Biochemist: The target is a Cupin 2 conserved barrel domain-containing protein: MTPLGPPPAPGGSVHLLRMAAGTRIGSHTHPSAEYVRLLVGELETGGRRVGAGTSWHTPAGCAQGPHVAISDVQLLTVRLGPMGAFAEGG

The starting nanobody, numbered sequentially along its chain, is: QVQLVESGGGLVQPGGSLRLSCAASRSLYDFLLLGWYRQAPGKERESVASHFIDFPPDYADSVKGRFTISRDNAKNTVYLQMNSLKPEDTAVYYCTTVDKEGYKFSWGQGTQVTVSS

Backbone model:
Amino acid sequence: MTPLGPPPAPGGSVHLLRMAAGTRIGSHTHPSAEYVRLLVGELETGGRRVGAGTSWHTPAGCAQGPHVAISDVQLLTVRLGPMGAFAEGG
Amino acid sequence: QVQLVESGGGLVQPGGSLRLSCAASRSLYDFLLLGWYRQAPGKERESVASHFIDFPPDYADSVKGRFTISRDNAKNTVYLQMNSLKPEDTAVYYCTTVDKEGYKFSWGQGTQVTVSS
């Protein structure tokens, strides 16, 4: 995962995630709410196939994923607060 | 790349109301996220209200039902209506955006809100 722009300000962060076709990220949770936007490619998330321009919201503590890249994919993640210990321990 | 200027802070009694404004130097349609954060003395900056494109606004639990984020696209201005203010709401309030192109948080200078008897 490559951070975009200056280092994250306290309380929030933005990250770019790149996934090669076939990459899978298992279901997971975060302590802070986040928004995800699919910038490039096609992704299967939570059993649902989505294309570029799709956004979704995961409230704090709720499960997200699994994600499977159908093509090469770029995801933008915007977190509203800290990553938390278990997200970093993952 | 964007200038954000907050205004409307001040001293207010508990139970009072205040409306914060954030003038942006560019069209609000340029942003994926419009939001308000706050930072109390000795604490980290925390999200108060945010409006991600195509979603309903999201609020911190501590302000739900009392605070409302809104926008005036013609004036490139974002608002935070704060009702039923409590001493715990005392903080510097920051306007923030996430750009559709640059993918980074941009911040205003902040405006002080003090809730005190």

Structural biologist: All structures and effects here come from a prediction model, not from measurement, and real binding may differ.

Biochemist: What happens with Ile53 to Leu and Phe55 to Gln, in the binder's CDR2?

Structural biologist: Predicted affinity increases. Ile53 only grazes target Arg37, whereas Leu53 rests against it. Gln55 keeps the phenylalanine's contacts with target Tyr35, Ser55 and Trp56, loses His57, and hydrogen-bonds to the Ser55 backbone. Either change could be responsible, and both enter the parent sequence.

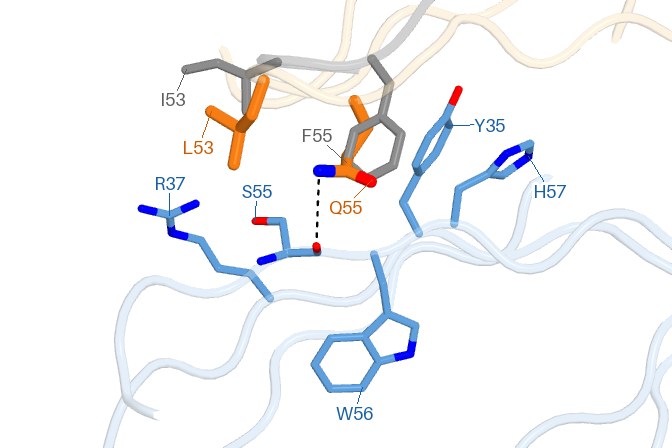
Phe55 to Gln and Ile53 to Leu near target Tyr35, Arg37, Ser55, Trp56 and His57, with old side chains gray, new ones orange and target residues blue. Only one of the repeated predictions is pictured each time, with dashes for its possible hydrogen bonds; some don't hold up in repeat predictions, and the text doesn't count them.

Biochemist: And Gln55 to Leu, with Gly102 to Ile in CDR3?

Structural biologist: The pair is predicted to be beneficial, and both are kept. Leu55 touches the same target residues without the hydrogen bond, so nonpolar packing may suffice there. Binder Ser50 trades target Leu80 for a hydrogen bond to Tyr35. Neither Gly102 nor Ile102 makes steady contact.

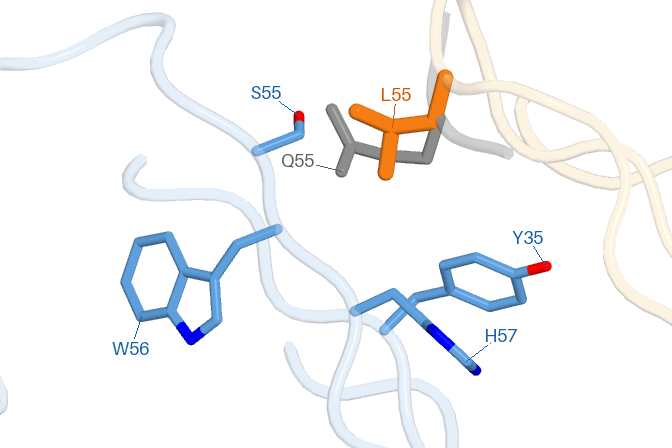
Gln55 to Leu beside target Tyr35, Ser55, Trp56 and His57.

Biochemist: How about His51 to Ser in CDR2 and Phe105 to Tyr in CDR3?

Structural biologist: That is predicted to be neutral, so the parent sequence stays. Position 51 loses only a faint touch on target Tyr35. Tyr105 keeps the ring's contacts with target Gly12, Ser13, Val14 and Val78 and hydrogen-bonds to the Arg79 backbone, but binder Ser50 loses its bond to Tyr35.

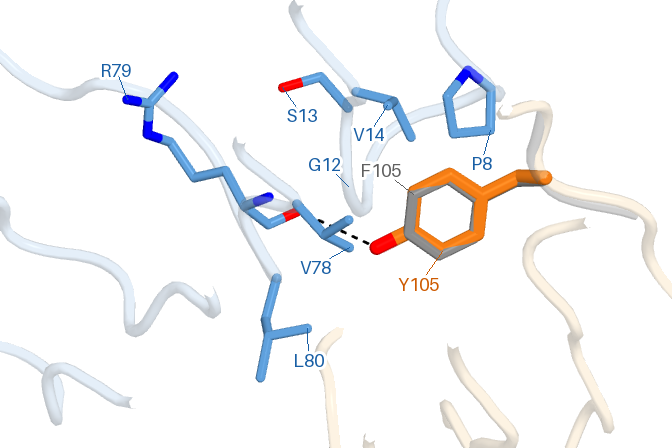
Phe105 to Tyr among target Gly12, Ser13, Val14, Val78 and Arg79.

Biochemist: What about Phe52 to Tyr and Asp58 to Leu, both in CDR2?

Structural biologist: Predicted affinity decreases sharply, and no reliable placement emerges. In the parent sequence, Phe52 lies against target Tyr35, Arg37, Ser55 and Val78, and Asp58 hydrogen-bonds to target His57. The added hydroxyl may fit poorly, and leucine's side chain cannot make that bond.

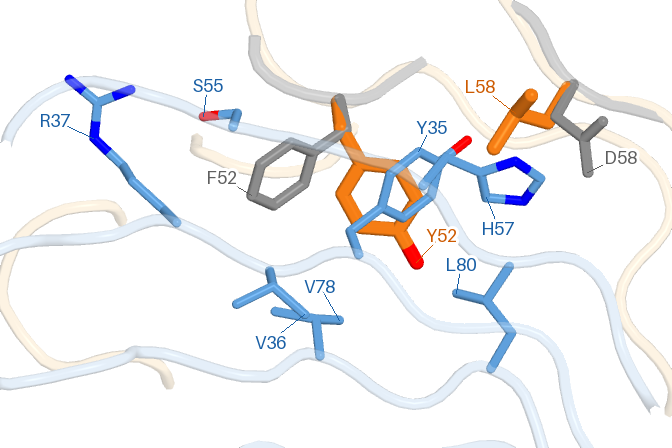
Phe52 to Tyr and Asp58 to Leu, overlaid on the earlier pose near target Tyr35, Arg37 and His57.

Biochemist: Leu55 to Lys, together with Tyr103 to Val in CDR3?

Structural biologist: These are computed to be unfavorable. Lys55 leaves target Tyr35, Ser55 and Trp56 for His57 alone, perhaps because a charge suits that largely aromatic patch poorly. Val103 keeps the tyrosine's contact with target Leu76 and adds Val14.

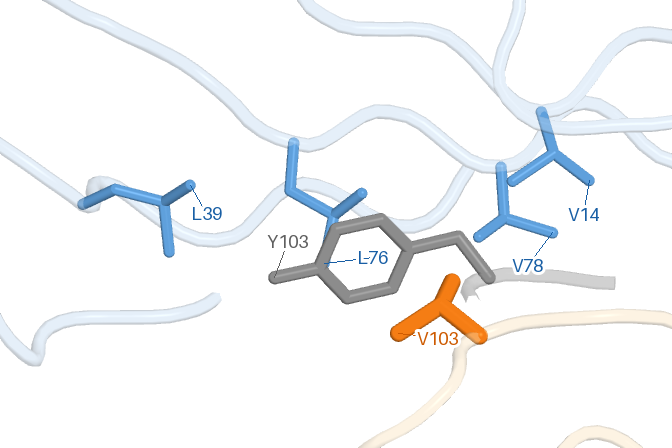
Tyr103 to Val near target Val14 and Leu76.

Biochemist: In CDR1, what do Leu32 to Met and Leu33 to Gln do?

Structural biologist: They are predicted to weaken binding greatly, leaving the pose uncertain. Leu32 only brushes target Leu76 and Val78, while Leu33 sits against Tyr35. A polar amide may be a poor substitute beside that ring.

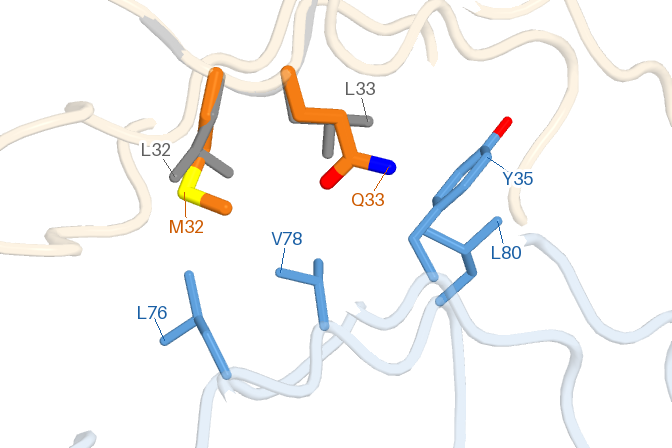
Leu33 to Gln and Leu32 to Met, overlaid on the earlier pose near target Tyr35, Leu76 and Val78.

Biochemist: Suppose Phe52 goes to Met, and Val98 in CDR3 to Tyr?

Structural biologist: The variant is predicted to be strongly deleterious. Met52 keeps target Tyr35 but loses Arg37, Ser55 and Val78, suggesting that a flexible chain cannot replace the ring. Tyr98 stays on target Val14 and hydrogen-bonds to the Leu4 backbone, while binder Tyr37 loses its bond to the backbone of target Leu80.

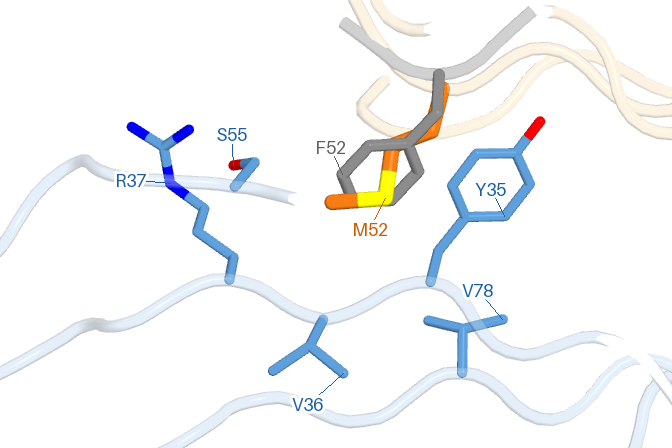
Phe52 to Met near target Tyr35, Arg37, Ser55 and Val78.

Biochemist: And His51 to Tyr with Tyr103 to Asp?

Structural biologist: Predicted affinity decreases. Tyr51 finds no steady partner. Asp103 leaves target Leu76 for Val14, putting a carboxylate against a nonpolar side chain, which probably makes shedding its water costly.

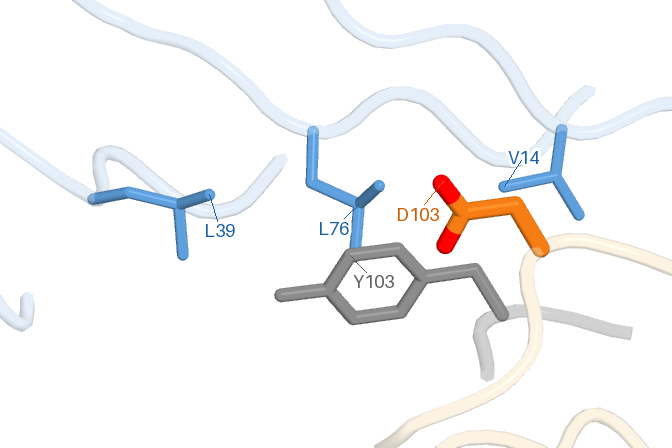
Tyr103 to Asp near target Val14, Leu39 and Leu76.

Biochemist: What comes of Leu33 to Met and Phe105 to Ser?

Structural biologist: They are computed to be highly unfavorable. Met33 keeps target Tyr35 and adds Val78 and Leu80. Ser105, however, gives up all the ring's packing for a hydrogen bond to the backbone of target Pro6. That lost packing is the likelier cause.

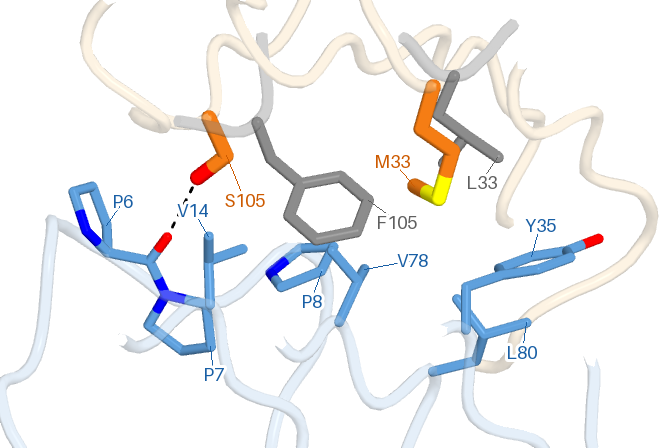
Phe105 to Ser and Leu33 to Met near target Pro6, Val14, Tyr35, Val78 and Leu80.

Biochemist: What if Phe105 to Ser comes with Tyr103 to Ile?

Structural biologist: Predicted affinity decreases steeply, with no dependable pose. Both rings are gone, one from target Leu76 and the other from the Val14 and Val78 patch. Two variants now cast suspicion on Ser105, though neither isolates it.

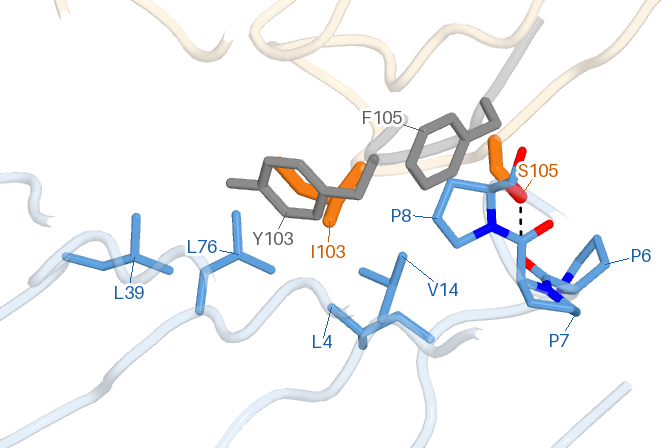
Phe105 to Ser and Tyr103 to Ile near target Pro6, Val14 and Leu76.

Biochemist: How does Asp58 to Glu fare with Phe105 to Arg?

Structural biologist: It is predicted to be severely deleterious, and the binder cannot be placed with confidence. Glutamate preserves the charge that faces target His57 in the parent sequence. Arginine brings a charge to a site lined by target valines, plausibly the greater disruption.

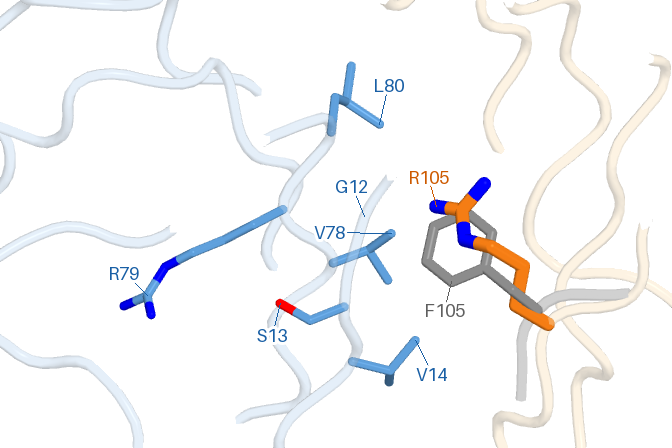
Phe105 to Arg, overlaid on the earlier pose near target Gly12, Ser13, Val14 and Val78.

Biochemist: And Leu32 to Trp with Phe52 to Tyr?

Structural biologist: The combination is predicted to weaken binding. Trp32 reaches target Arg37 and Leu76, but Tyr52 loses Arg37 and Val78, and binder Leu53 also leaves Arg37. The larger side chains may crowd their neighbors.

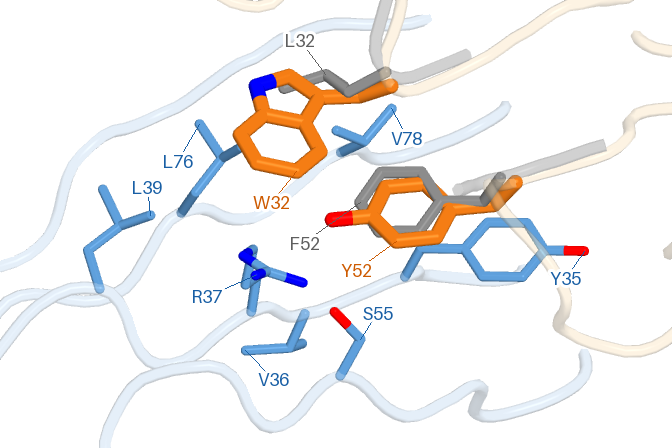
Phe52 to Tyr and Leu32 to Trp near target Tyr35, Arg37, Ser55, Leu76 and Val78.

Biochemist: What about Asp58 to Gly and Tyr103 to Arg?

Structural biologist: Predicted affinity decreases greatly. Gly58 loses target His57 and merely skims Tyr35. Arg103 leaves target Leu76 and only brushes Leu4, Leu16 and Leu39. Both positions give up their steady contacts, so either could contribute.

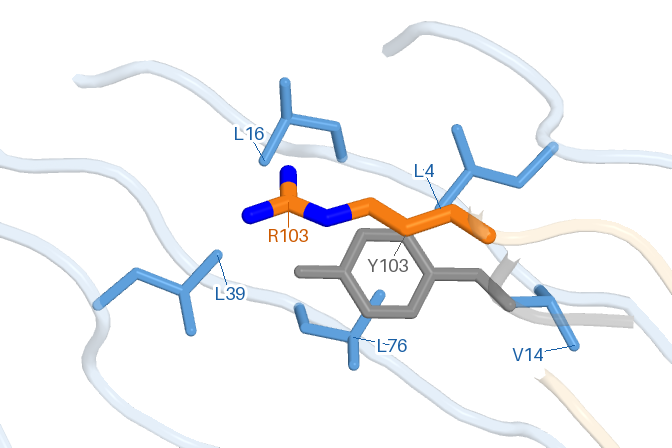
Tyr103 to Arg among target Leu4, Leu16, Leu39 and Leu76.

Biochemist: What does Leu32 to Met do alongside Asp58 to Glu?

Structural biologist: This is predicted to strengthen binding, and both join the parent sequence. Met32 turns a glancing touch on target Leu76 into steady packing. Glu58 loses the hydrogen bond to target His57 but lies against both His57 and Tyr35. Extra reach may help each. Their earlier poor showings therefore probably owe more to their partners, Gln33 and Arg105.

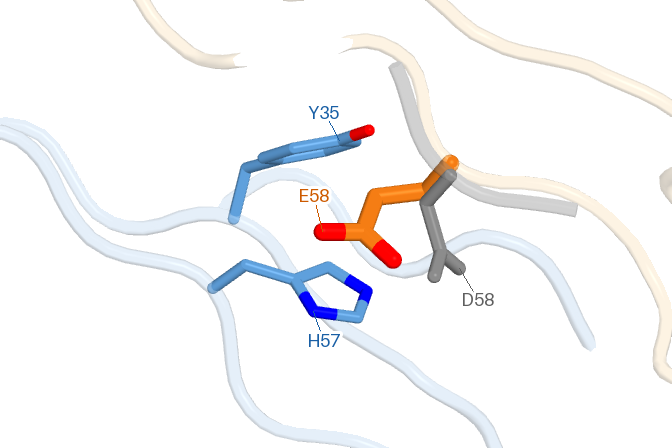
Asp58 to Glu beside target Tyr35 and His57.

Biochemist: From there, Tyr103 to Arg and Phe105 to Ile?

Structural biologist: They are computed to be unfavorable. Tyr103 now touches target Val14 and Leu76, and arginine keeps only Leu76. Ile105 retains target Gly12, Ser13 and Val14 but misses Val78, so nonpolar character alone may not replace a ring's reach.

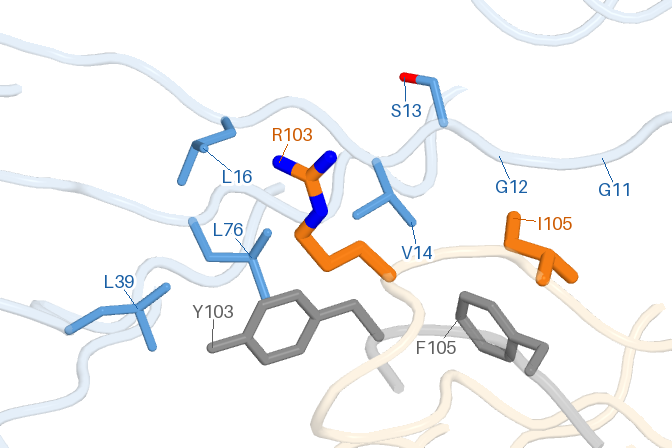
Phe105 to Ile and Tyr103 to Arg near target Gly12, Ser13, Val14 and Leu76.

Biochemist: And Phe52 to Ile with Glu58 to Val?

Structural biologist: The variant is predicted to be very deleterious, and the pose shifts. Ile52 trades target Arg37 and Ser55 for Leu80, Val58 loses target His57, and binder Leu33 and Ser50 leave target Tyr35. A new salt bridge from binder Asp54 to target Arg37 apparently cannot compensate.

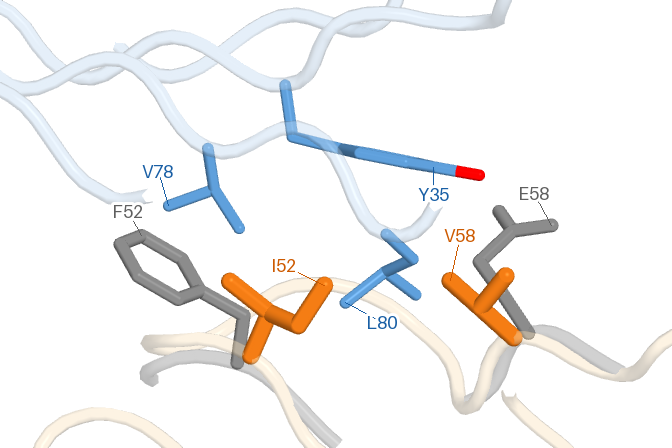
Phe52 to Ile and Glu58 to Val near target Tyr35, Val78 and Leu80, with the old binder overlaid on the new pose.

Biochemist: What about Glu101 to Arg and Lys104 to Arg in CDR3?

Structural biologist: Predicted affinity is essentially unchanged, and the parent sequence stands. Lys104 only grazes target Val14, and neither Glu101 nor the new arginines make steady contact, which may explain the tolerance.

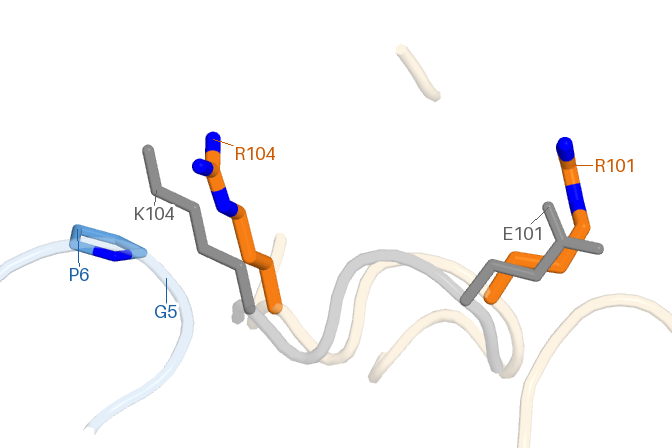
Lys104 to Arg and Glu101 to Arg, with target Gly5 and Pro6.

Biochemist: Which design comes out best overall?

Structural biologist: The one carrying Met32, Leu53, Leu55, Glu58 and Ile102. Its predicted affinity is far above the starting design's, with moderate confidence in the interface: QVQLVESGGGLVQPGGSLRLSCAASRSLYDFMLLGWYRQAPGKERESVASHFLDLPPEYADSVKGRFTISRDNAKNTVYLQMNSLKPEDTAVYYCTTVDKEIYKFSWGQGTQVTVSS

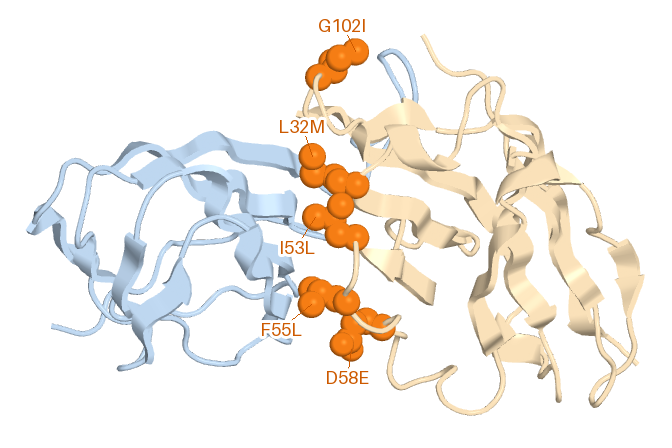
The final complex, with the target pale blue, the binder pale orange and side chains that differ from the start as orange spheres.

Biochemist: So what does this target want from a binder?

Structural biologist: The predictions favor close, mostly nonpolar packing across its strands, though paired changes make individual preferences inferences. Around target Tyr35, they favor binder Phe52, nonpolar Leu33 and Leu55, and a hydrogen bond from Ser50. They also favor Leu53 against target Arg37 and an acidic residue at binder position 58, by target His57.

Across target Val14, Leu76 and Val78, they favor an aromatic ring at binder position 105, supported by Met32, Val98 and Tyr103. Framework Tyr37 holds the backbone of target Leu80.

They disfavor replacing Phe52, removing the ring at 105, placing a polar side chain at 33, or putting charges at 55 or 103. New hydrogen bonds and salt bridges do not appear to repay lost packing.